The target is a type II toxin-antitoxin system RelE/ParE family toxin from Cyanobacteriota.

Target sequence: MNYELEIKAEALADLEGLTQVVRDRIATKINWLAENFEYITPQPLTGNLTFLYKLRVGDYRVLYSFSTEKKIITVHQIGHRRDIYRA

Starting minibinder: GEEEEGLSLAQRRARYGSIVDNAVDENYDELEREYKKKYGSDEGMDEYLEEKENEYIDEALASGDKNYTNPDKIIDFILGQ

Structure prediction before any mutation:
């Protein structure tokens, strides 16, 4: 059972700042996440952030949340691992 | 085991892929440090990790062995230890 994808405007803007090759890799992995979410162990974001999970794509991270009730994955941010983990 | 617990091969691959991906993310600084130590830079690291992750997952699927979920063994495999 596939989850639907919602990509927030901020995440879309993040994608526009990346090369086509990186965008394609991230899009492929996000679609894979939605197609296989029932078999995946979501990895929560470390620290005191709530309801956010991370997906690794090379040096990049996709921050997302999900609703099991609505069967939706919401992508909130996409960025390089060094940028996302800055204090 | 093929078709174990009603999962297809693709679904089992996704499950192992998730476990491996989480282990790699949790240990990414160590993997980057060791890769740079061995190869002099981080060029080609993404391809190397993808290849090693796929090799590990292929081995896990072929064996049907639950022992392949240990993060330490995953990292040791990737580092060639």
């Amino acid at each position: 059972m596939n989850y639907e994808l919602e990509i927030k405007a901020e995440a879309l803007a993040d994608l526009e700042g990346l090369t086509q090759v990186v965008r394609d890799r991230i899009a492929t992995k996000i679609n894979w996440l939605a197609e296989n979410f029932e078999y995946i162990t979501p990895q929560p974001l470390t620290g005191n952030l709530t309801f956010l999970y991370k997906l690794r794509v090379g040096d990049y991270r996709v921050l997302y949340s999900f609703s099991t009730e609505k069967k939706i994955i919401t992508v909130h941010q996409i960025g390089h691992r060094r940028d996302i983990y800055r204090a | 085991g093929e078709e174990e617990e009603g999962l297809s091969l693709a679904q089992r691959r996704a499950r192992y892929g998730s476990i491996v991906d989480n282990a790699v993310d949790e240990n990414y600084d160590e993997l980057e440090r060791e890769y740079k130590k061995k190869y002099g830079s981080d060029e080609g690291m993404d391809e190397y990790l993808e290849e090693k992750e796929n090799e590990y997952i292929d081995e896990a699927l072929a064996s049907g062995d639950k022992n392949y979920t240990n993060p330490d063994k995953i990292i040791d495999f990737i580092l060639g230890q």

All structures and binding changes here are a computational model's predictions, not measurements.

The first variant changes binder glutamine 11 to tyrosine and glutamate 26 to asparagine, and is predicted to bind far worse than the start. Tyr11 still rests against target Tyr39 but lacks glutamine's hydrogen bond, while Asn26 keeps the bond to target Gln43. Binder Ser18 also loses its hydrogen bond to the target's Thr41 backbone. These lost bonds may explain the drop.

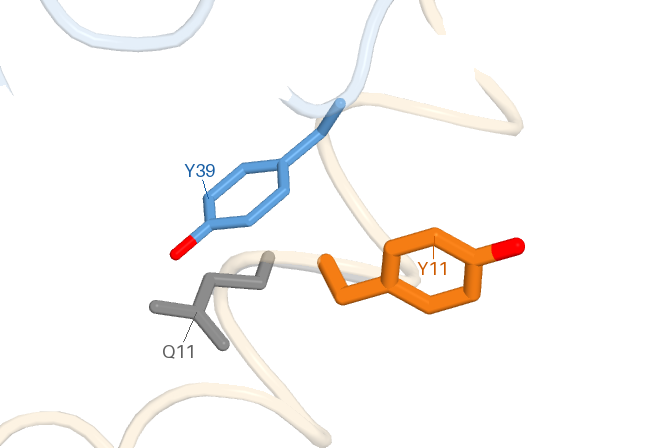
Glutamine 11 to tyrosine beside target Tyr39, with the old side chain gray, the new one orange and target residues blue. Dashes in these pictures mark polar contacts in a single prediction; only those that persist from model to model count as bonds in the text.

Changing asparagine 22 to aspartate and aspartate 29 to glutamate is expected to give a much weaker binder. Asn22 hydrogen-bonds to the target's Thr41 backbone, and Asp29 pairs with target Arg81. The variant cannot be placed reliably, so its contacts are unknown.

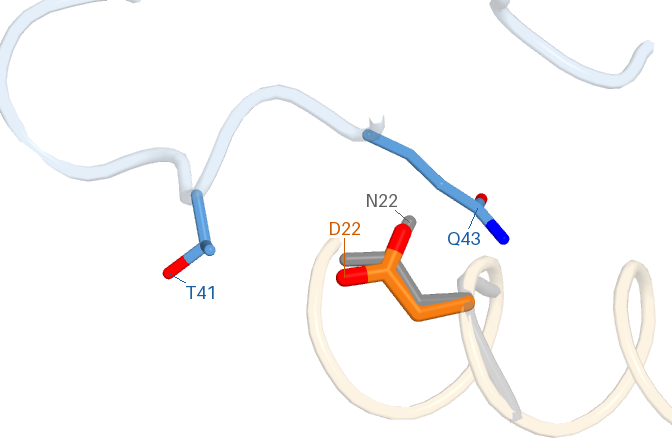
Asparagine 22 to aspartate, overlaid on the starting pose near target Thr41 and Gln43.

With valine 24 to tryptophan and aspartate 25 to tyrosine, the design is far less likely to bind, by the model. Val24 lies against target Arg56, and Asp25 forms salt bridges with target Lys54 and Arg61. No dependable pose emerges; added bulk and lost charge are both plausible causes.

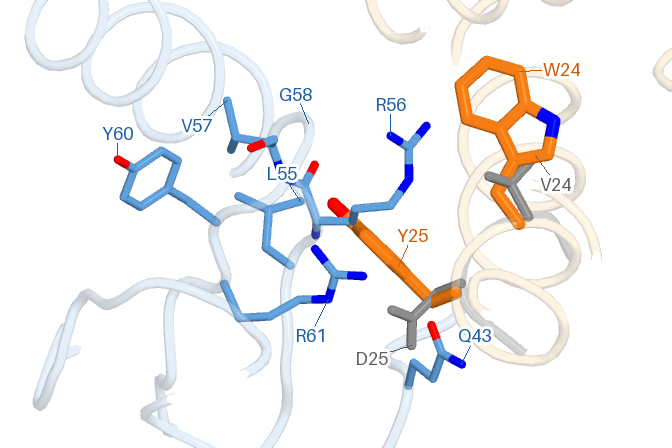
Valine 24 to tryptophan and aspartate 25 to tyrosine, overlaid near target Gln43, Arg56 and Arg61.

Glutamate 53 to isoleucine is predicted to boost binding, and this variant becomes the current lead. In the binder's second helix, Glu53's salt bridge to target Arg56 gives way to a glancing contact, and binder Glu50 pairs with that arginine instead. The original bridge seems dispensable, though the contacts do not clearly explain the gain.

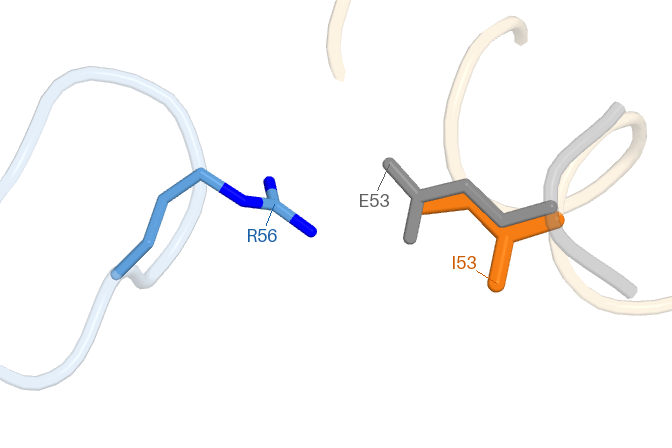
Glutamate 53 to isoleucine beside target Arg56.

Adding aspartate 46 to tyrosine and glutamate 47 to glutamine is predicted to be helpful, and both join Ile53 in the current lead. Asp46 pairs with target Arg25 but sits near the target's negative Asp59; Tyr46 instead lies against Arg25 and target Gly58. Position 47 has no lasting contact either way, and the Glu50 bridge disappears. Better packing and less repulsion may contribute, but neither substitution is tested alone.

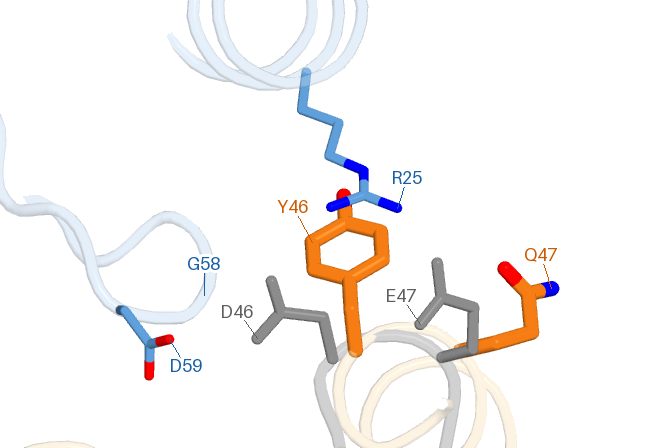
Aspartate 46 to tyrosine and glutamate 47 to glutamine, with target Arg25, Gly58 and Asp59.

Serine 18 to glutamate is predicted to diminish binding sharply. Ser18 nestles against target Ile40 and hydrogen-bonds to the Thr41 backbone. The variant's placement is uncertain, but a longer, charged side chain probably fits poorly so close to the target's main chain.

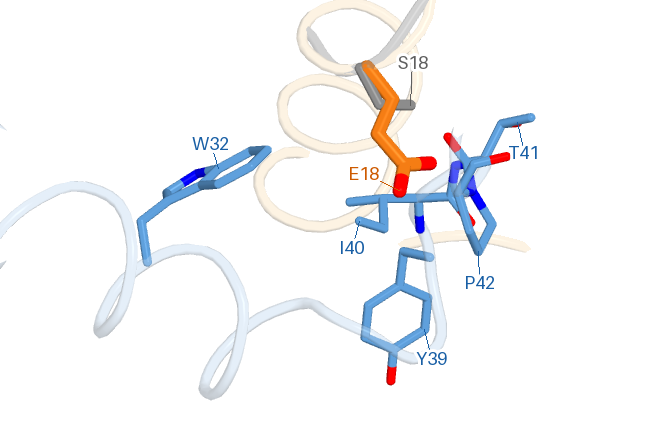
Serine 18 to glutamate, overlaid on the earlier pose near target Trp32, Ile40 and Thr41.

The variant with tyrosine 28 to aspartate is predicted to bind worse. Tyr28 spreads across target Arg56, Gly58, Asp59 and Arg81, hydrogen-bonding to Asp59. Asp28 retains the Arg81 contact and gains a salt bridge to target Arg61, which apparently cannot make up for the ring's broad packing.

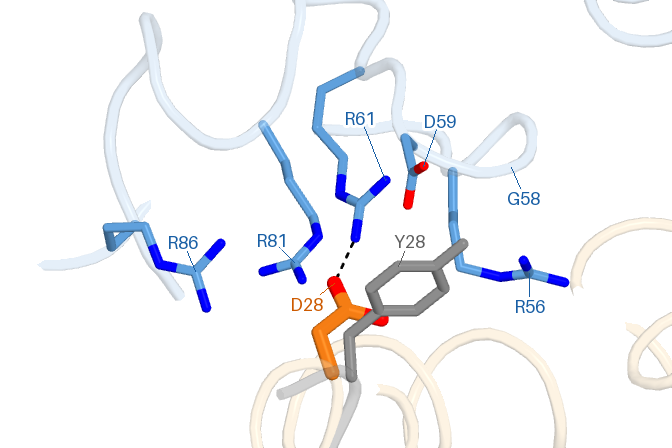
Tyrosine 28 to aspartate among target Arg56, Gly58, Asp59, Arg61 and Arg81.

Aspartate 21 to lysine is predicted to be very harmful. Asp21 forms salt bridges with target Lys29 and Arg56. The model finds no convincing arrangement for the variant, plausibly because lysine brings a positive charge between two others.

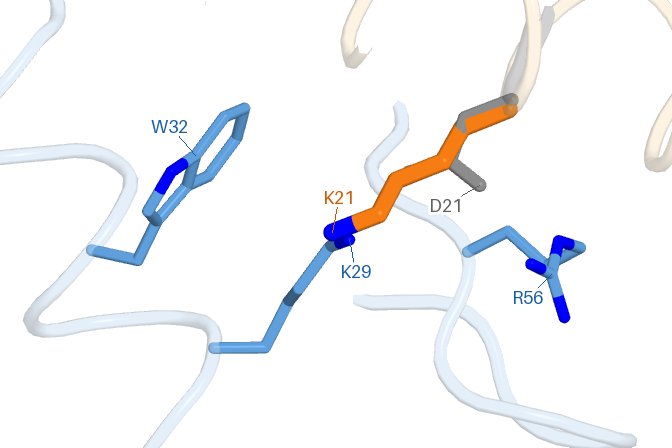
Aspartate 21 to lysine, superimposed near target Lys29, Trp32 and Arg56.

Changing aspartate 25 to leucine makes binding much less likely, by the model. Leucine is similar in size but can reproduce neither the bridges to target Lys54 and Arg61 nor the hydrogen bond to target Gln43. That loss may be why no reliable complex is found.

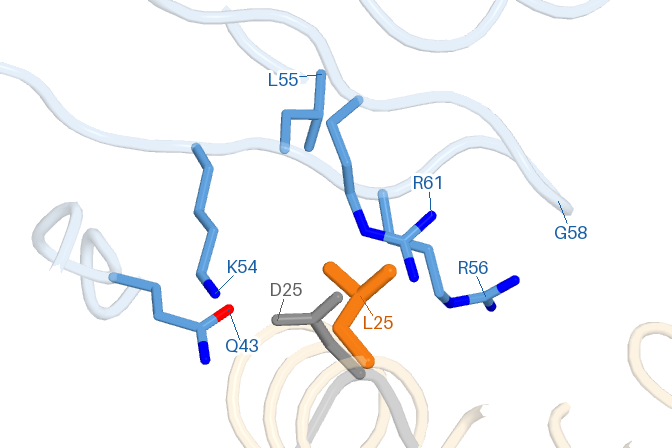
Aspartate 25 to leucine, overlaid near target Gln43, Lys54, Arg56 and Arg61.

Aspartate 21 to arginine is expected to yield a far weaker binder. Its pose is unresolved, but like lysine, arginine would turn attraction to target Lys29 and Arg56 into repulsion.

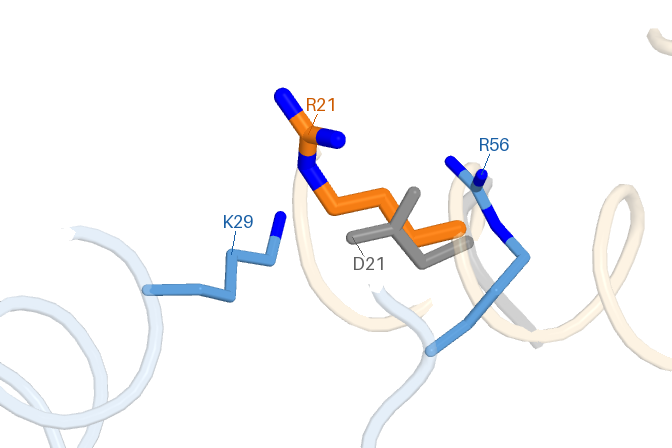
Aspartate 21 to arginine, superimposed beside target Lys29 and Arg56.

Together, valine 24 to threonine and tyrosine 28 to leucine are predicted to diminish binding greatly. Both original residues lean on target Arg56, whereas neither replacement keeps a consistent target contact. Binder Asp25 loses its bond to target Gln43, and binder Asp29 its bridge to target Arg81. Although the Glu50 bridge returns, this stretch of helix appears to loosen.

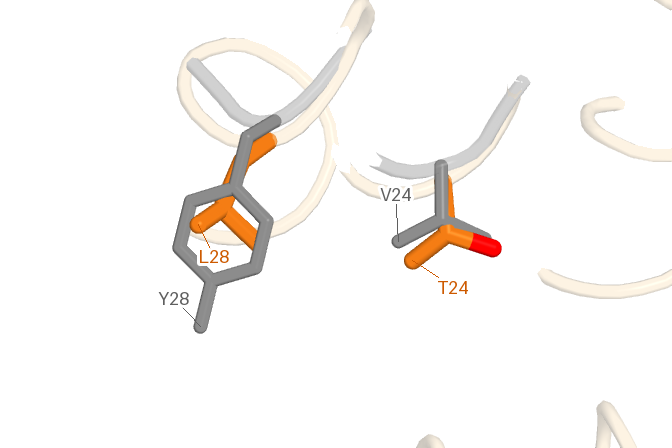
Valine 24 to threonine and tyrosine 28 to leucine, with the old binder overlaid on the new pose and no target residue near enough to draw.

A variant combining glutamine 11 to methionine with aspartate 21 to alanine is predicted to bind far worse. It removes the groups that hydrogen-bond to target Tyr39 and pair with target Lys29 and Arg56. No trustworthy pose results, and either loss could be responsible.

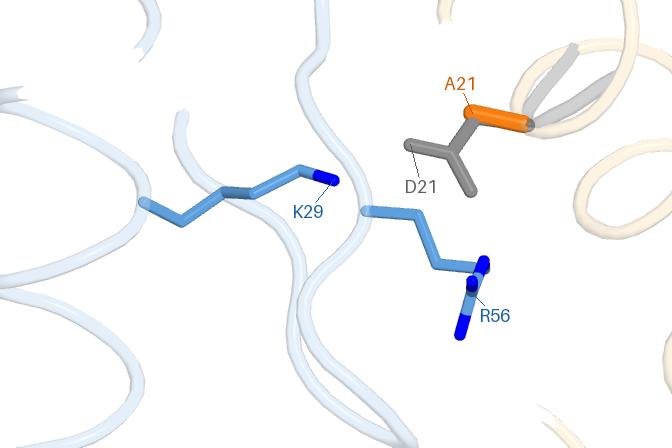
Aspartate 21 to alanine, overlaid near target Lys29 and Arg56.

For aspartate 25 to glycine, the prediction is much weaker binding, with no settled pose. Glycine offers no side chain to target Gln43, Lys54, Arg56 or Arg61, and tends to destabilize helices. Since leucine also fares badly here, the missing carboxylate is the likeliest common cause.

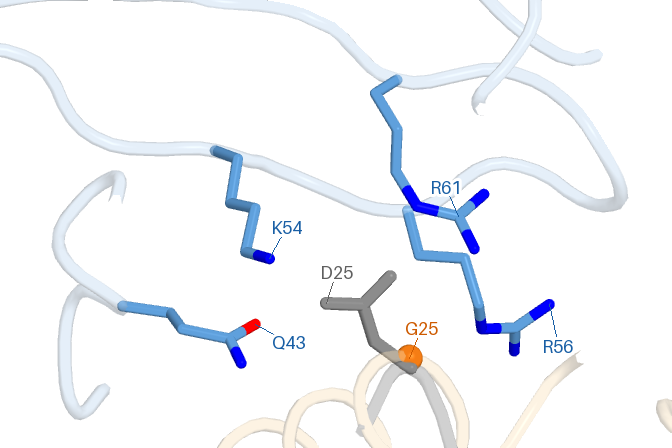
Aspartate 25 to glycine, superimposed among target Gln43, Lys54, Arg56 and Arg61.

Alanine 14 to aspartate with aspartate 21 to tyrosine is predicted to be highly harmful. The pair puts a charge where small Ala14 meets target Asn36 and removes the acid facing target Lys29 and Arg56. The new contacts cannot be assigned, nor the two effects separated.

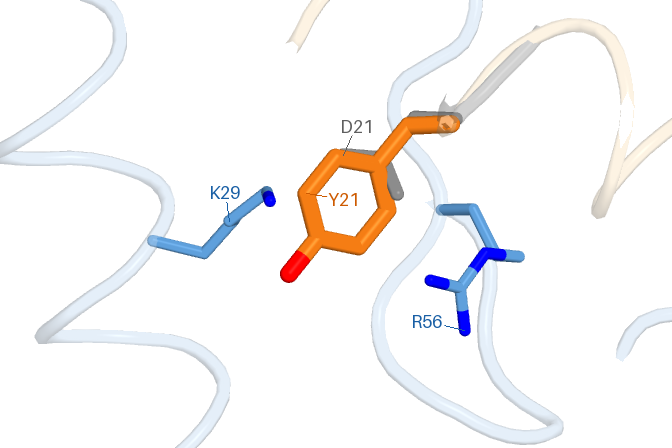
Aspartate 21 to tyrosine, overlaid beside target Lys29 and Arg56.

Pairing aspartate 21 to arginine with tyrosine 46 to lysine leaves the design far less likely to bind, by the model. Placement is unreliable, but both would bring positive charge toward basic target residues: Lys29 and Arg56 for the first, Arg25 for the second. Arg21 alone already causes a large predicted loss, so little is learned about Lys46.

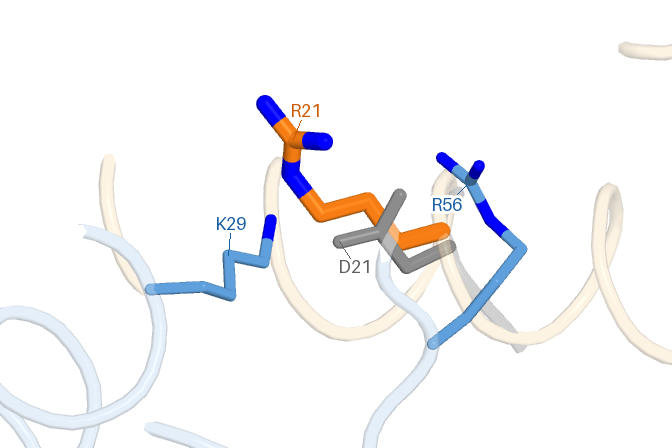
Aspartate 21 to arginine, laid over the earlier pose with target Lys29 and Arg56.

A much weaker binder is expected from arginine 15 to tryptophan plus aspartate 25 to tryptophan. Position 15 only grazes the target before and after. Trp25 lies against target Lys54, Leu55, Arg56 and Arg61, without salt bridges. Binder Asn22 gains a hydrogen bond to Lys54 and the Glu50 bridge returns, but binder Ser18 and Asn22 release the target's Thr41 backbone, and binder Leu7 leaves target Tyr39. The added bulk may shift the first helix.

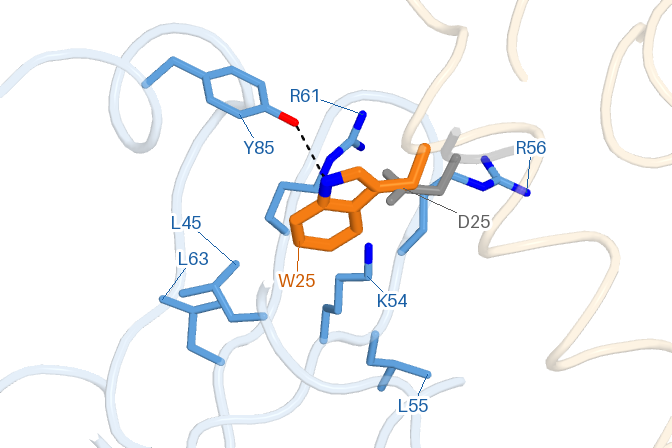
Aspartate 25 to tryptophan among target Lys54, Leu55, Arg56 and Arg61.

Tyrosine 28 to phenylalanine is predicted to be harmless but no improvement, so the current lead keeps tyrosine. Phe28 covers the same target residues, Arg56, Gly58, Asp59 and Arg81, without the hydrogen bond to Asp59, and the Glu50 bridge reappears. The ring seems to matter more than the hydroxyl.

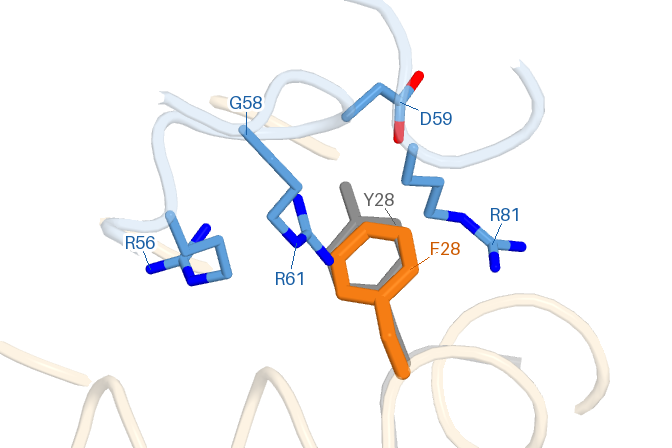
Tyrosine 28 to phenylalanine with target Arg56, Gly58, Asp59 and Arg81.

With glutamate 26 to arginine, predicted binding is about the same, and the current lead stands. A hydrogen bond to target Gln43 dwindles to a light touch, suggesting that neither this bond nor the charge here contributes much.

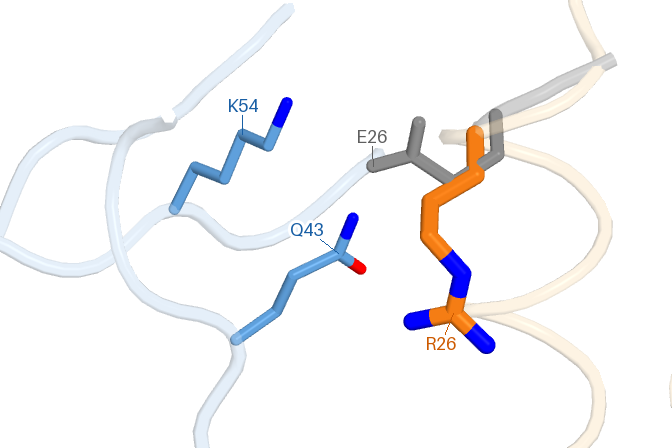
Glutamate 26 to arginine near target Gln43 and Lys54.

Isoleucine 19 to tyrosine with tyrosine 46 to methionine is predicted to diminish binding severely. Ile19 only brushes target Thr41, while Tyr46 covers target Arg25 and Gly58. Without a credible pose, crowding at 19 and loss of the ring at 46 both remain possible explanations.

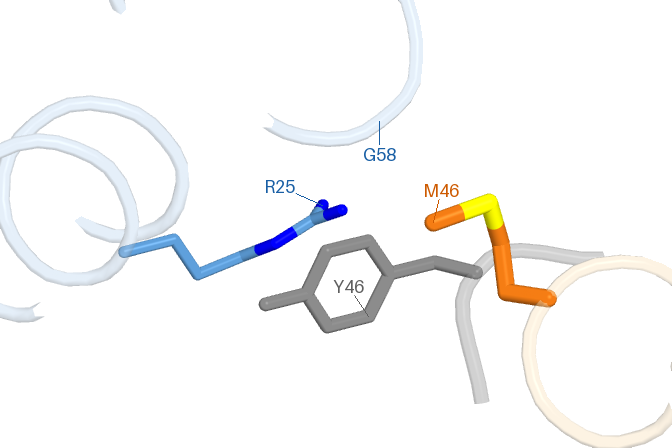
Tyrosine 46 to methionine, overlaid near target Arg25 and Gly58.

The best design carries glutamate 53 to isoleucine, aspartate 46 to tyrosine and glutamate 47 to glutamine. It is predicted to bind far better than the start, with a confidently modelled interface.

Final sequence: GEEEEGLSLAQRRARYGSIVDNAVDENYDELEREYKKKYGSDEGMYQYLEEKINEYIDEALASGDKNYTNPDKIIDFILGQ

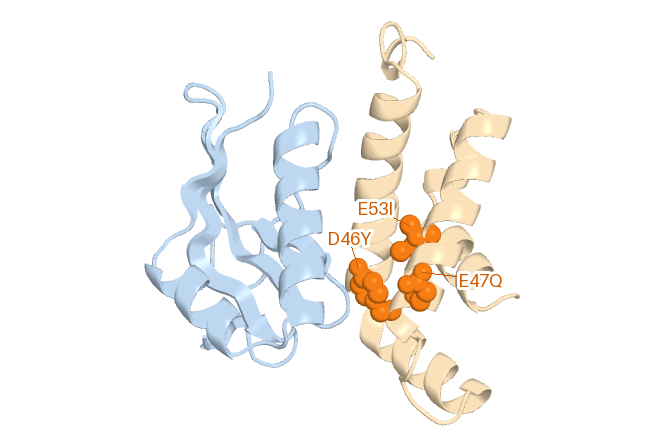
The final complex, with the target pale blue, the binder pale orange and side chains that differ from the start as orange spheres.

The predictions favor a binder whose first helix meets this target's basic surface with well-placed acids: Asp21 for target Lys29 and Arg56, and Asp25 for target Lys54 and Arg61. Every variant replacing either is predicted to bind far worse. They also favor an aromatic ring at binder position 28, tyrosine or phenylalanine, and small, polar Ser18 against the target backbone. Binder Gln11, Ala14, Asn22, Val24 and Asp29 look worth keeping, though they are changed only in paired substitutions.

Not every acid is needed. Binder position 26 tolerates charge reversal, and the second helix does better in the model with hydrophobic Ile53 and the uncharged pair Tyr46 and Gln47. The changes to avoid, by these predictions, are positive charge at 21, loss of the acid at 21 or 25, a long charged side chain at 18, and loss of the ring at 28.